# Nanobody variants against a barstar domain protein

The target was a barstar (barnase inhibitor) domain-containing protein from Mycobacteriaceae.

Target sequence: MAHTVTLDKFLLHATDGPSCVAIRHETPSPVLPPAGVEFRTVDGGDAKTLDALFDAFAKVWEFPPWFGGNYAAFDDFMRDLDNMTDKALEKPPARGYLTEVTNSHLLLIDEPEVFSWFANKMSFYRDYYRDELTPPAAFALLLSAPADKLHEVGERWLSVGVQVSDVDA

Starting nanobody, numbered sequentially along the chain: QVQLQESGGGLVQPGGSLRLSCAASGFTFSDDFMSWVRQAPGEGREWVSTINKAGDHTYYADSVKGRFTIARDNVKNTLYLLMDSLKSDDTAVYYCARLRVQDVDYSWWGQGTQVTVSS

Here is the predicted structure of the unmutated complex.
Amino acid sequence: MAHTVTLDKFLLHATDGPSCVAIRHETPSPVLPPAGVEFRTVDGGDAKTLDALFDAFAKVWEFPPWFGGNYAAFDDFMRDLDNMTDKALEKPPARGYLTEVTNSHLLLIDEPEVFSWFANKMSFYRDYYRDELTPPAAFALLLSAPADKLHEVGERWLSVGVQVSDVDA
Amino acid sequence: QVQLQESGGGLVQPGGSLRLSCAASGFTFSDDFMSWVRQAPGEGREWVSTINKAGDHTYYADSVKGRFTIARDNVKNTLYLLMDSLKSDDTAVYYCARLRVQDVDYSWWGQGTQVTVSS
Repeated sequence: MAHTVTLDKFLLHATDGPSCVAIRHETPSPVLPPAGVEFRTVDGGDAKTLDALFDAFAKVWEFPPWFGGNYAAFDDFMRDLDNMTDKALEKPPARGYLTEVTNSHLLLIDEPEVFSWFANKMSFYRDYYRDELTPPAAFALLLSAPADKLHEVGERWLSVGVQVSDVDA
Repeated sequence: QVQLQESGGGLVQPGGSLRLSCAASGFTFSDDFMSWVRQAPGEGREWVSTINKAGDHTYYADSVKGRFTIARDNVKNTLYLLMDSLKSDDTAVYYCARLRVQDVDYSWWGQGTQVTVSS
């Protein structure tokens, strides 16, 4: 009960806190992102393999069609979300870039050997938006799943060395 | 305001080489991917090449792989395209551009430089 935080508070501290990854505990309502936060949703059921994960993220964040679908290209475009969202639409700089993965227990389930790479890149992308972008922005991943799968999701991320926060959204 | 000025085009024979330059101002050059696109007479715009922010990862259209090299100098705020083994199909106006997924034609493009490959 006392261990969850609001989505706003999580995003406020994602840049300097222990984690930019959180488990979402408040369902079934859709996420309501804070004002000025760019928000996209990936279904983990559509991202069971690495190639499918690349395609799913490229679709929701609108990576260029010549993206290529490899590790280096994914790292490039995950650190370029501003140019595909707020800058591309001539909006004020976003306060942050938030991706929710629904059915997150299914993410990379068919290629578990690459899960550690994906999970540990989240802080690398967070550090870019904190340290290199002007003005700085938050970067975070929100994990949702059916209630009976949330413990399994949390254990999986911890097993590869990534701490996850708990968010009421 | 964003300004992009291409130069270095010209007339060249098939098999020849050219080096294009694009001087950039009005934005923090090193914060953006930079691209070359081209437009032949009567054709739509064709993406040619893109380079990431640091300049250490490059992307090429299949039609130019192995012949063209994109580079950037983030100290001089300049984008380059080194074109070797030029073919008549490379004849076009070449533009530098900031990377945009939703390709809008406004202030993100230069005025272009003409490359003509002909014997």

All structures and effects on binding were computed predictions, untested by experiment.

## CDR2 and the neighboring loops

K53→R was likely a setback for predicted binding against the starting design, the first baseline. In the binder's CDR2, K53 had formed a salt bridge with target D80 and hydrogen bonds to target Y128 and the backbone of R79. Arginine kept the charge, yet the mutant could not be placed reliably on the target. Lysine's shorter reach and smaller tip may have mattered too.

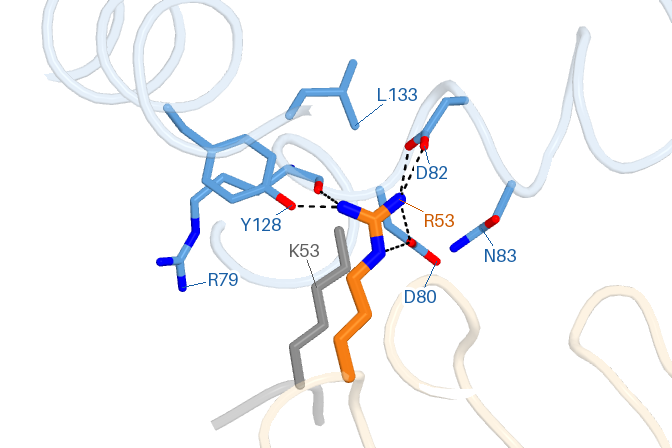
K53→R, with the old side chain in gray, the new one in orange, and target residues including R79, D80 and Y128 in blue. The close-ups each come from a single predicted structure, whose polar contacts are dashed; only those that persist from model to model count as bonds in the text.

With F33→Y/V101→P, the binder was predicted to hold the target far more loosely. F33 in CDR1 had rested against target D76, F77 and D80, and V101 in CDR3 against target P64 and M84. No dependable model of the complex emerged. The added hydroxyl might have crowded the interface, or proline might have bent CDR3, but the effects could not be separated.

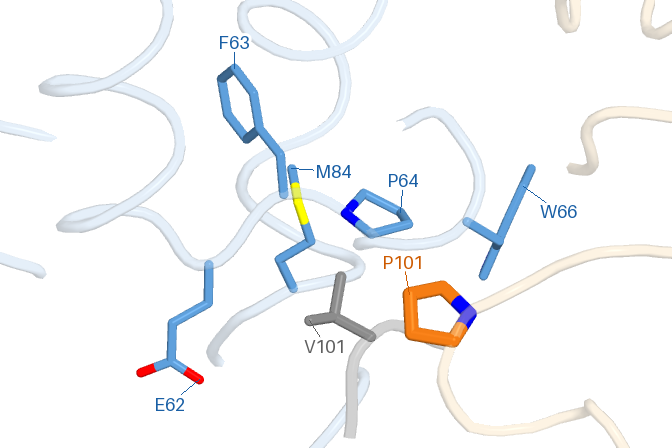
The V101→P swap beside target E62, P64, W66 and M84.

The T50→Q mutant showed a large loss of predicted affinity. T50 in CDR2 had lain against W66, a tryptophan in a target loop, and with glutamine the binding arrangement became uncertain. A longer polar side chain plausibly did not fit where compact threonine had met the ring.

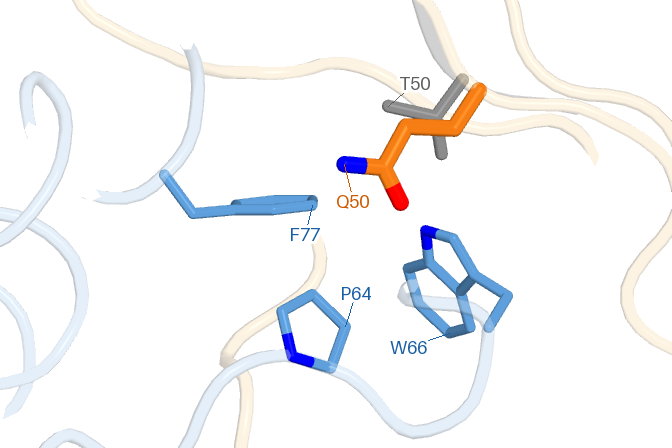
T50→Q with target P64, W66 and F77.

Given Y59→P, the mutant was expected to fall far short of the baseline. The binder's Y59, also in CDR2, had packed against target W66, A73 and F77 and hydrogen-bonded to D76. Proline offered neither ring face nor hydroxyl and may also have distorted the backbone, which could explain why no convincing complex was found.

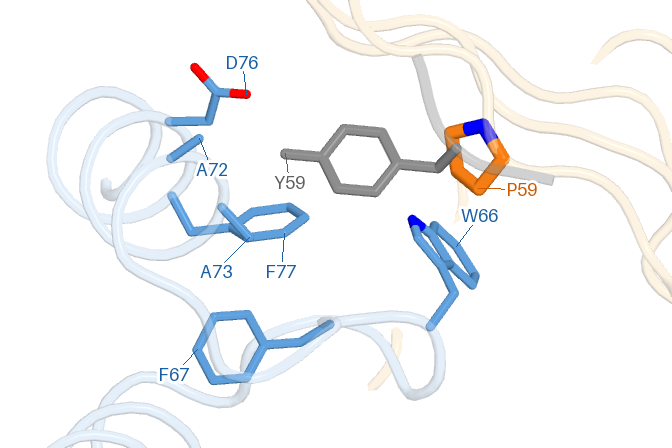
Y59→P among target W66, A73, D76 and F77.

## The CDR1 rim, the central patch and CDR3

Seemingly, the D31→K mutant's modeled affinity was higher than the baseline's. D31 in CDR1 had only grazed target N83, whereas lysine hydrogen-bonded to the backbone of target E132. The binder also shifted, so that its R100 gained a hydrogen bond to target N83 and its W108 met target L89. Trading a negative charge for a positive one probably suited this acidic surface, though the shift may have contributed. K31 was carried into the new baseline.

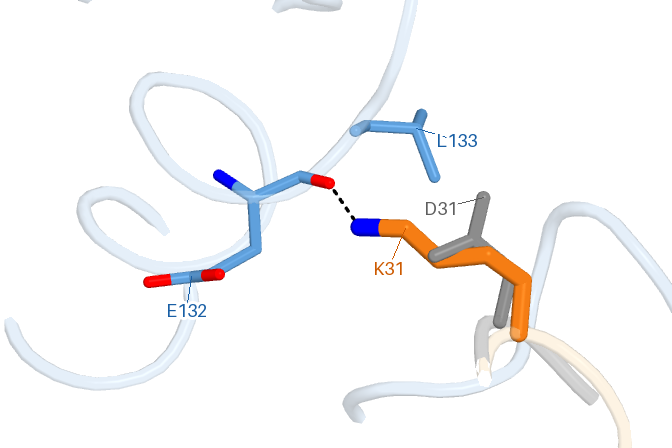
D31→K near target E132 and L133.

K53→I/V101→Y was likely a major setback for predicted binding. Isoleucine could not reproduce lysine's polar bonds to target R79, D80 and Y128, and tyrosine added bulk where valine had touched target M84. The mutant had no trustworthy bound structure, and neither swap could be blamed individually.

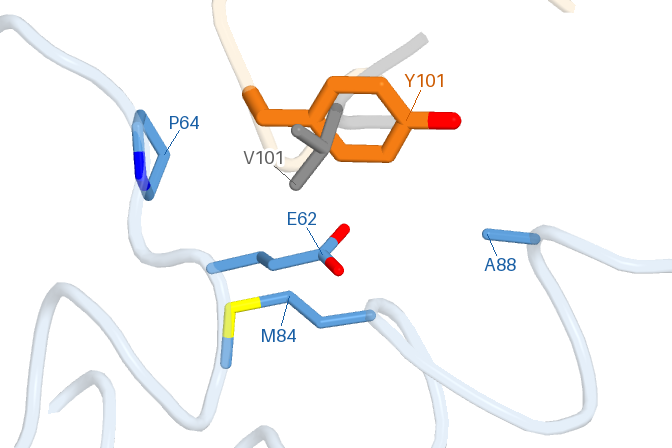
The V101→Y swap with target E62, P64, M84 and A88.

With F33→A/T50→N, the modeled grip on the target was much looser. Alanine removed the ring that had covered target D76, F77 and D80, while asparagine put an amide where threonine had met target W66. Both swaps could have weakened the central packing, but the binder's placement was too uncertain to show how.

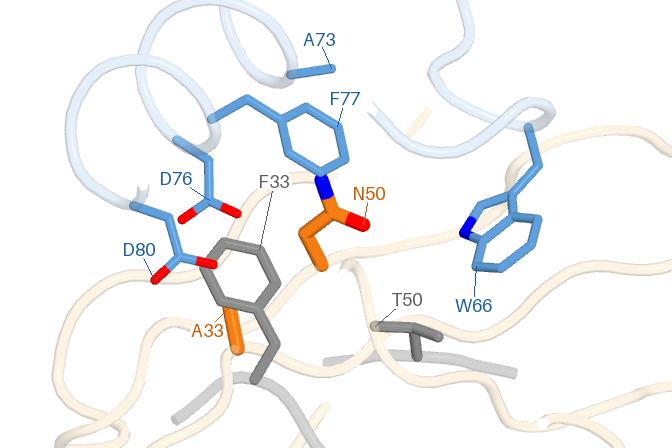
F33→A/T50→N with target W66, D76, F77 and D80.

The V101→H mutant brought a gain in predicted affinity. Valine had packed only against target M84, whereas histidine reached M84, T85 and K87, and its backbone hydrogen-bonded with target N83. Elsewhere in CDR3, L99 left target W66 and gained a backbone hydrogen bond to target N83, while Q102 settled against target P64. Histidine appeared to seat the whole loop more favorably, and H101 joined K31 in the baseline.

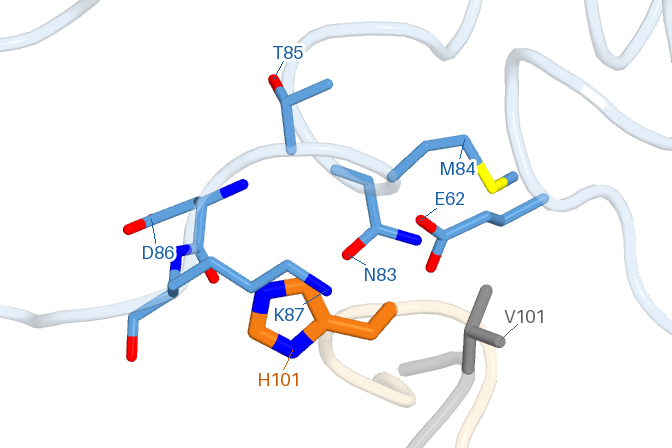
V101→H beside target N83, M84, T85 and K87.

## The aromatic residues facing target D76 and F77

Given F33→V, binding was expected to fall well below that of the baseline. Phenylalanine had spanned the target's helical residues D76, F77 and D80, but valine merely brushed D80 and N83. The binder's L99 returned to target W66 and lost its bond to N83, and binder Q102 came away from target P64 and M84. This single swap suggested that the ring both filled the center and helped position CDR3.

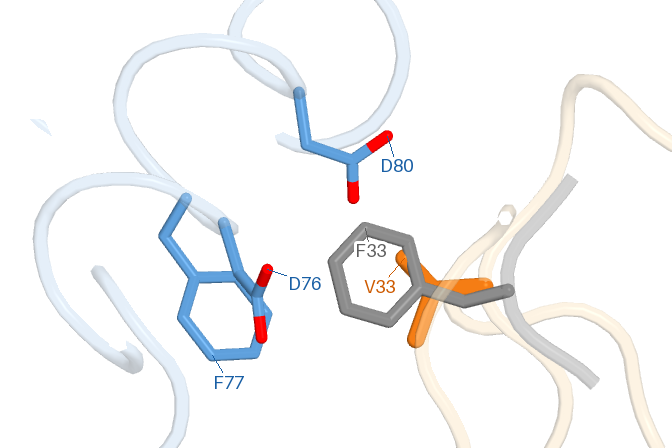
F33→V opposite target D76, F77 and D80.

The Y59→F mutant's computed affinity appeared lower than the baseline's. Phenylalanine preserved the packing against target W66, A73 and F77 but lost the hydrogen bond to D76. Because the swap removed only a hydroxyl, it pointed fairly directly to the value of that bond.

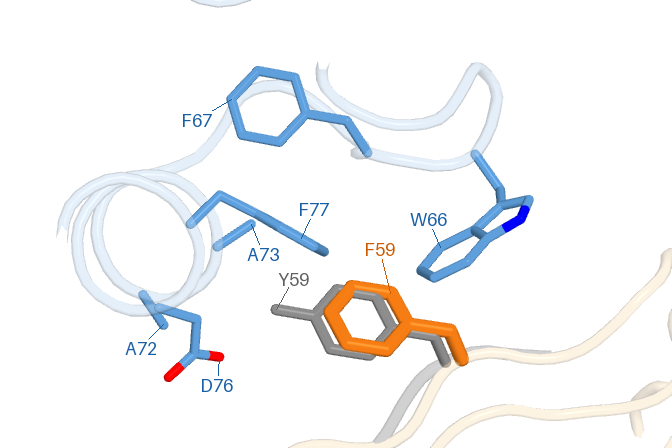
Y59→F with target W66, A73, D76 and F77.

Y59→R was predicted to be a severe setback. Arginine could in principle have paired with target D76, but it lacked the ring that had lain against target W66, A73 and F77, and no reliable binding mode emerged. Both nonaromatic replacements fared worse than phenylalanine, suggesting that the ring was the main requirement and the hydroxyl a further benefit.

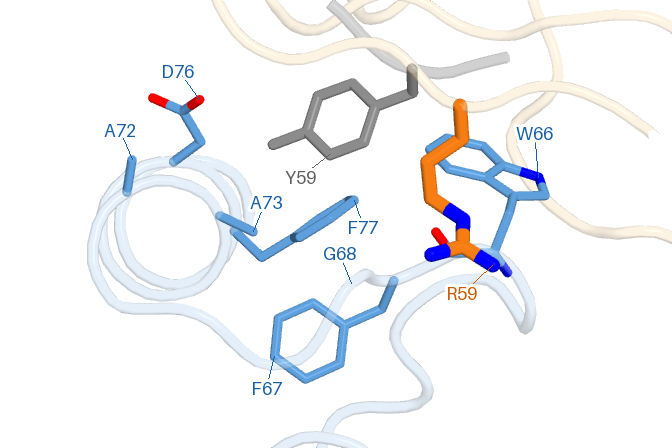
Y59→R surrounded by target W66, F67, A73, D76 and F77.

## Around target D76 and the loop bearing W66

With D32→Y/H57→N, the binder was predicted to hold the target more tightly. In CDR1, D32 by then had no consistent target contact, and tyrosine only skimmed target N83. In CDR2, asparagine kept histidine's hydrogen bond to target D76 but gave up its packing against A72 and A73. These contacts did not explain the gain, and neither swap was tested alone. Both entered the baseline.

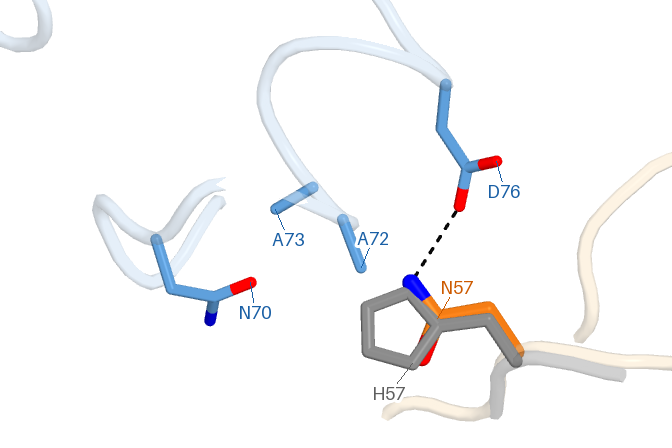
The H57→N swap near target N70, A72, A73 and D76.

The N57→S mutant showed a loss of predicted affinity. Both side chains hydrogen-bonded to target D76, so the contacts left the difference unexplained. Asparagine's longer amide may simply have offered better geometry.

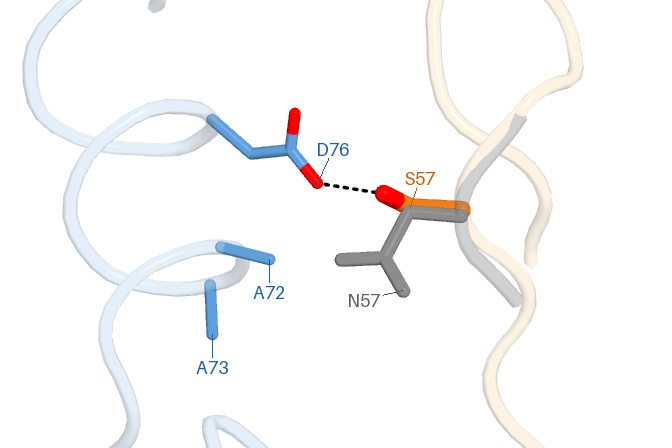
N57→S with target A72, A73 and D76.

Given T50→P, the mutant was expected to trail the baseline by a wide margin. Proline still touched target W66, and binder F33 now did too. However, binder Y59 lost target F77, and H101 lost its bond to the backbone of target N83. Proline probably strained the binder's backbone, disturbing other contacts while preserving its own.

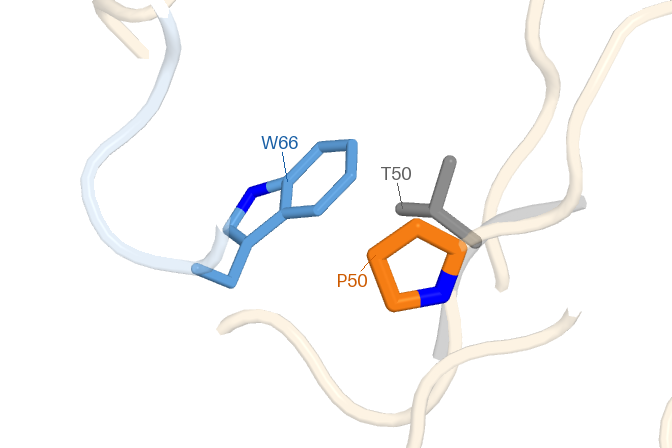
T50→P next to target W66.

Seemingly, the Q102→R mutant's predicted affinity was about the same as the baseline's. Glutamine in CDR3 had leaned on target P64, while arginine lay against target E62 and formed a salt bridge with it. The new attraction may have just offset the lost packing and the cost of stripping water from the charges. The baseline kept Q102.

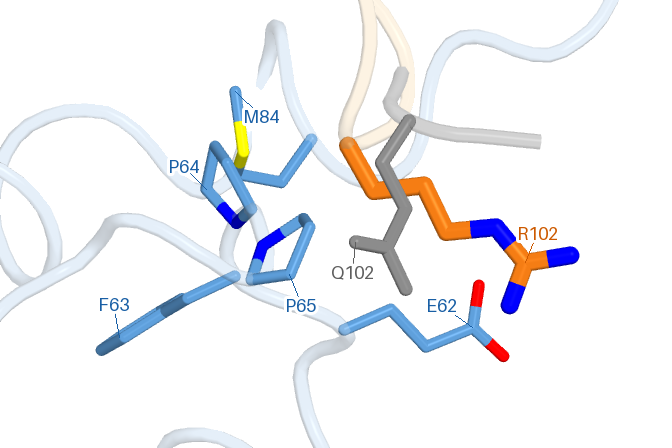
Q102→R beside target E62, P64 and M84.

## The interface as a whole

The best design carried D31→K/D32→Y/H57→N/V101→H. It was predicted to bind far better than the start, and its interface was modeled with confidence.

Final sequence: QVQLQESGGGLVQPGGSLRLSCAASGFTFSKYFMSWVRQAPGEGREWVSTINKAGDNTYYADSVKGRFTIARDNVKNTLYLLMDSLKSDDTAVYYCARLRHQDVDYSWWGQGTQVTVSS

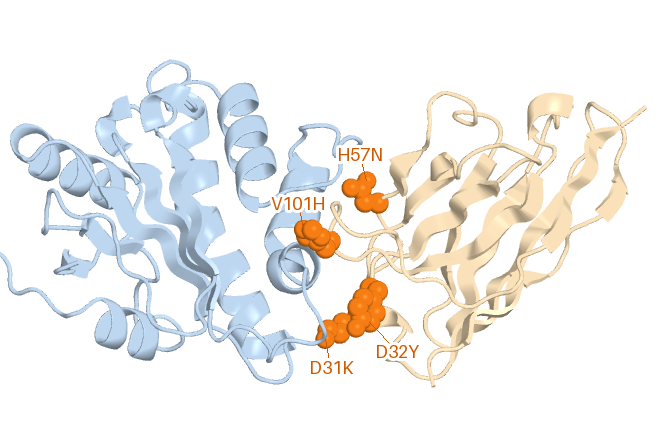
The whole final complex, with the target in pale blue, the binder in pale orange and the side chains that differ from the start as orange spheres.

The predictions favored an aromatic center, with binder F33 against target D76, F77 and D80, and binder Y59 against target W66, A73 and F77. The binder's framework W47 and compact T50 completed the packing around target W66. Nearby acidic residues called for well-placed partners: binder N52, N57 and Y59 hydrogen-bonded to target D76, and K53 paired with target D80.

In CDR3, the models favored histidine at 101, which in the final complex packed against target M84, D86 and K87 and hydrogen-bonded to E62 and the backbone of N83. Binder R100 formed a salt bridge with target D86, and position 102 accepted glutamine or arginine. At the CDR1 rim, lysine was preferred to aspartate at 31, while Y32 was supported only together with N57.

On the binder, the predictions argued against shrinking F33 or N57, removing the ring or hydroxyl of Y59, putting glutamine or proline at 50, and replacing K53, even with another positive residue. They favored keeping the aromatic center and its polar bonds intact while adjusting the loops around it.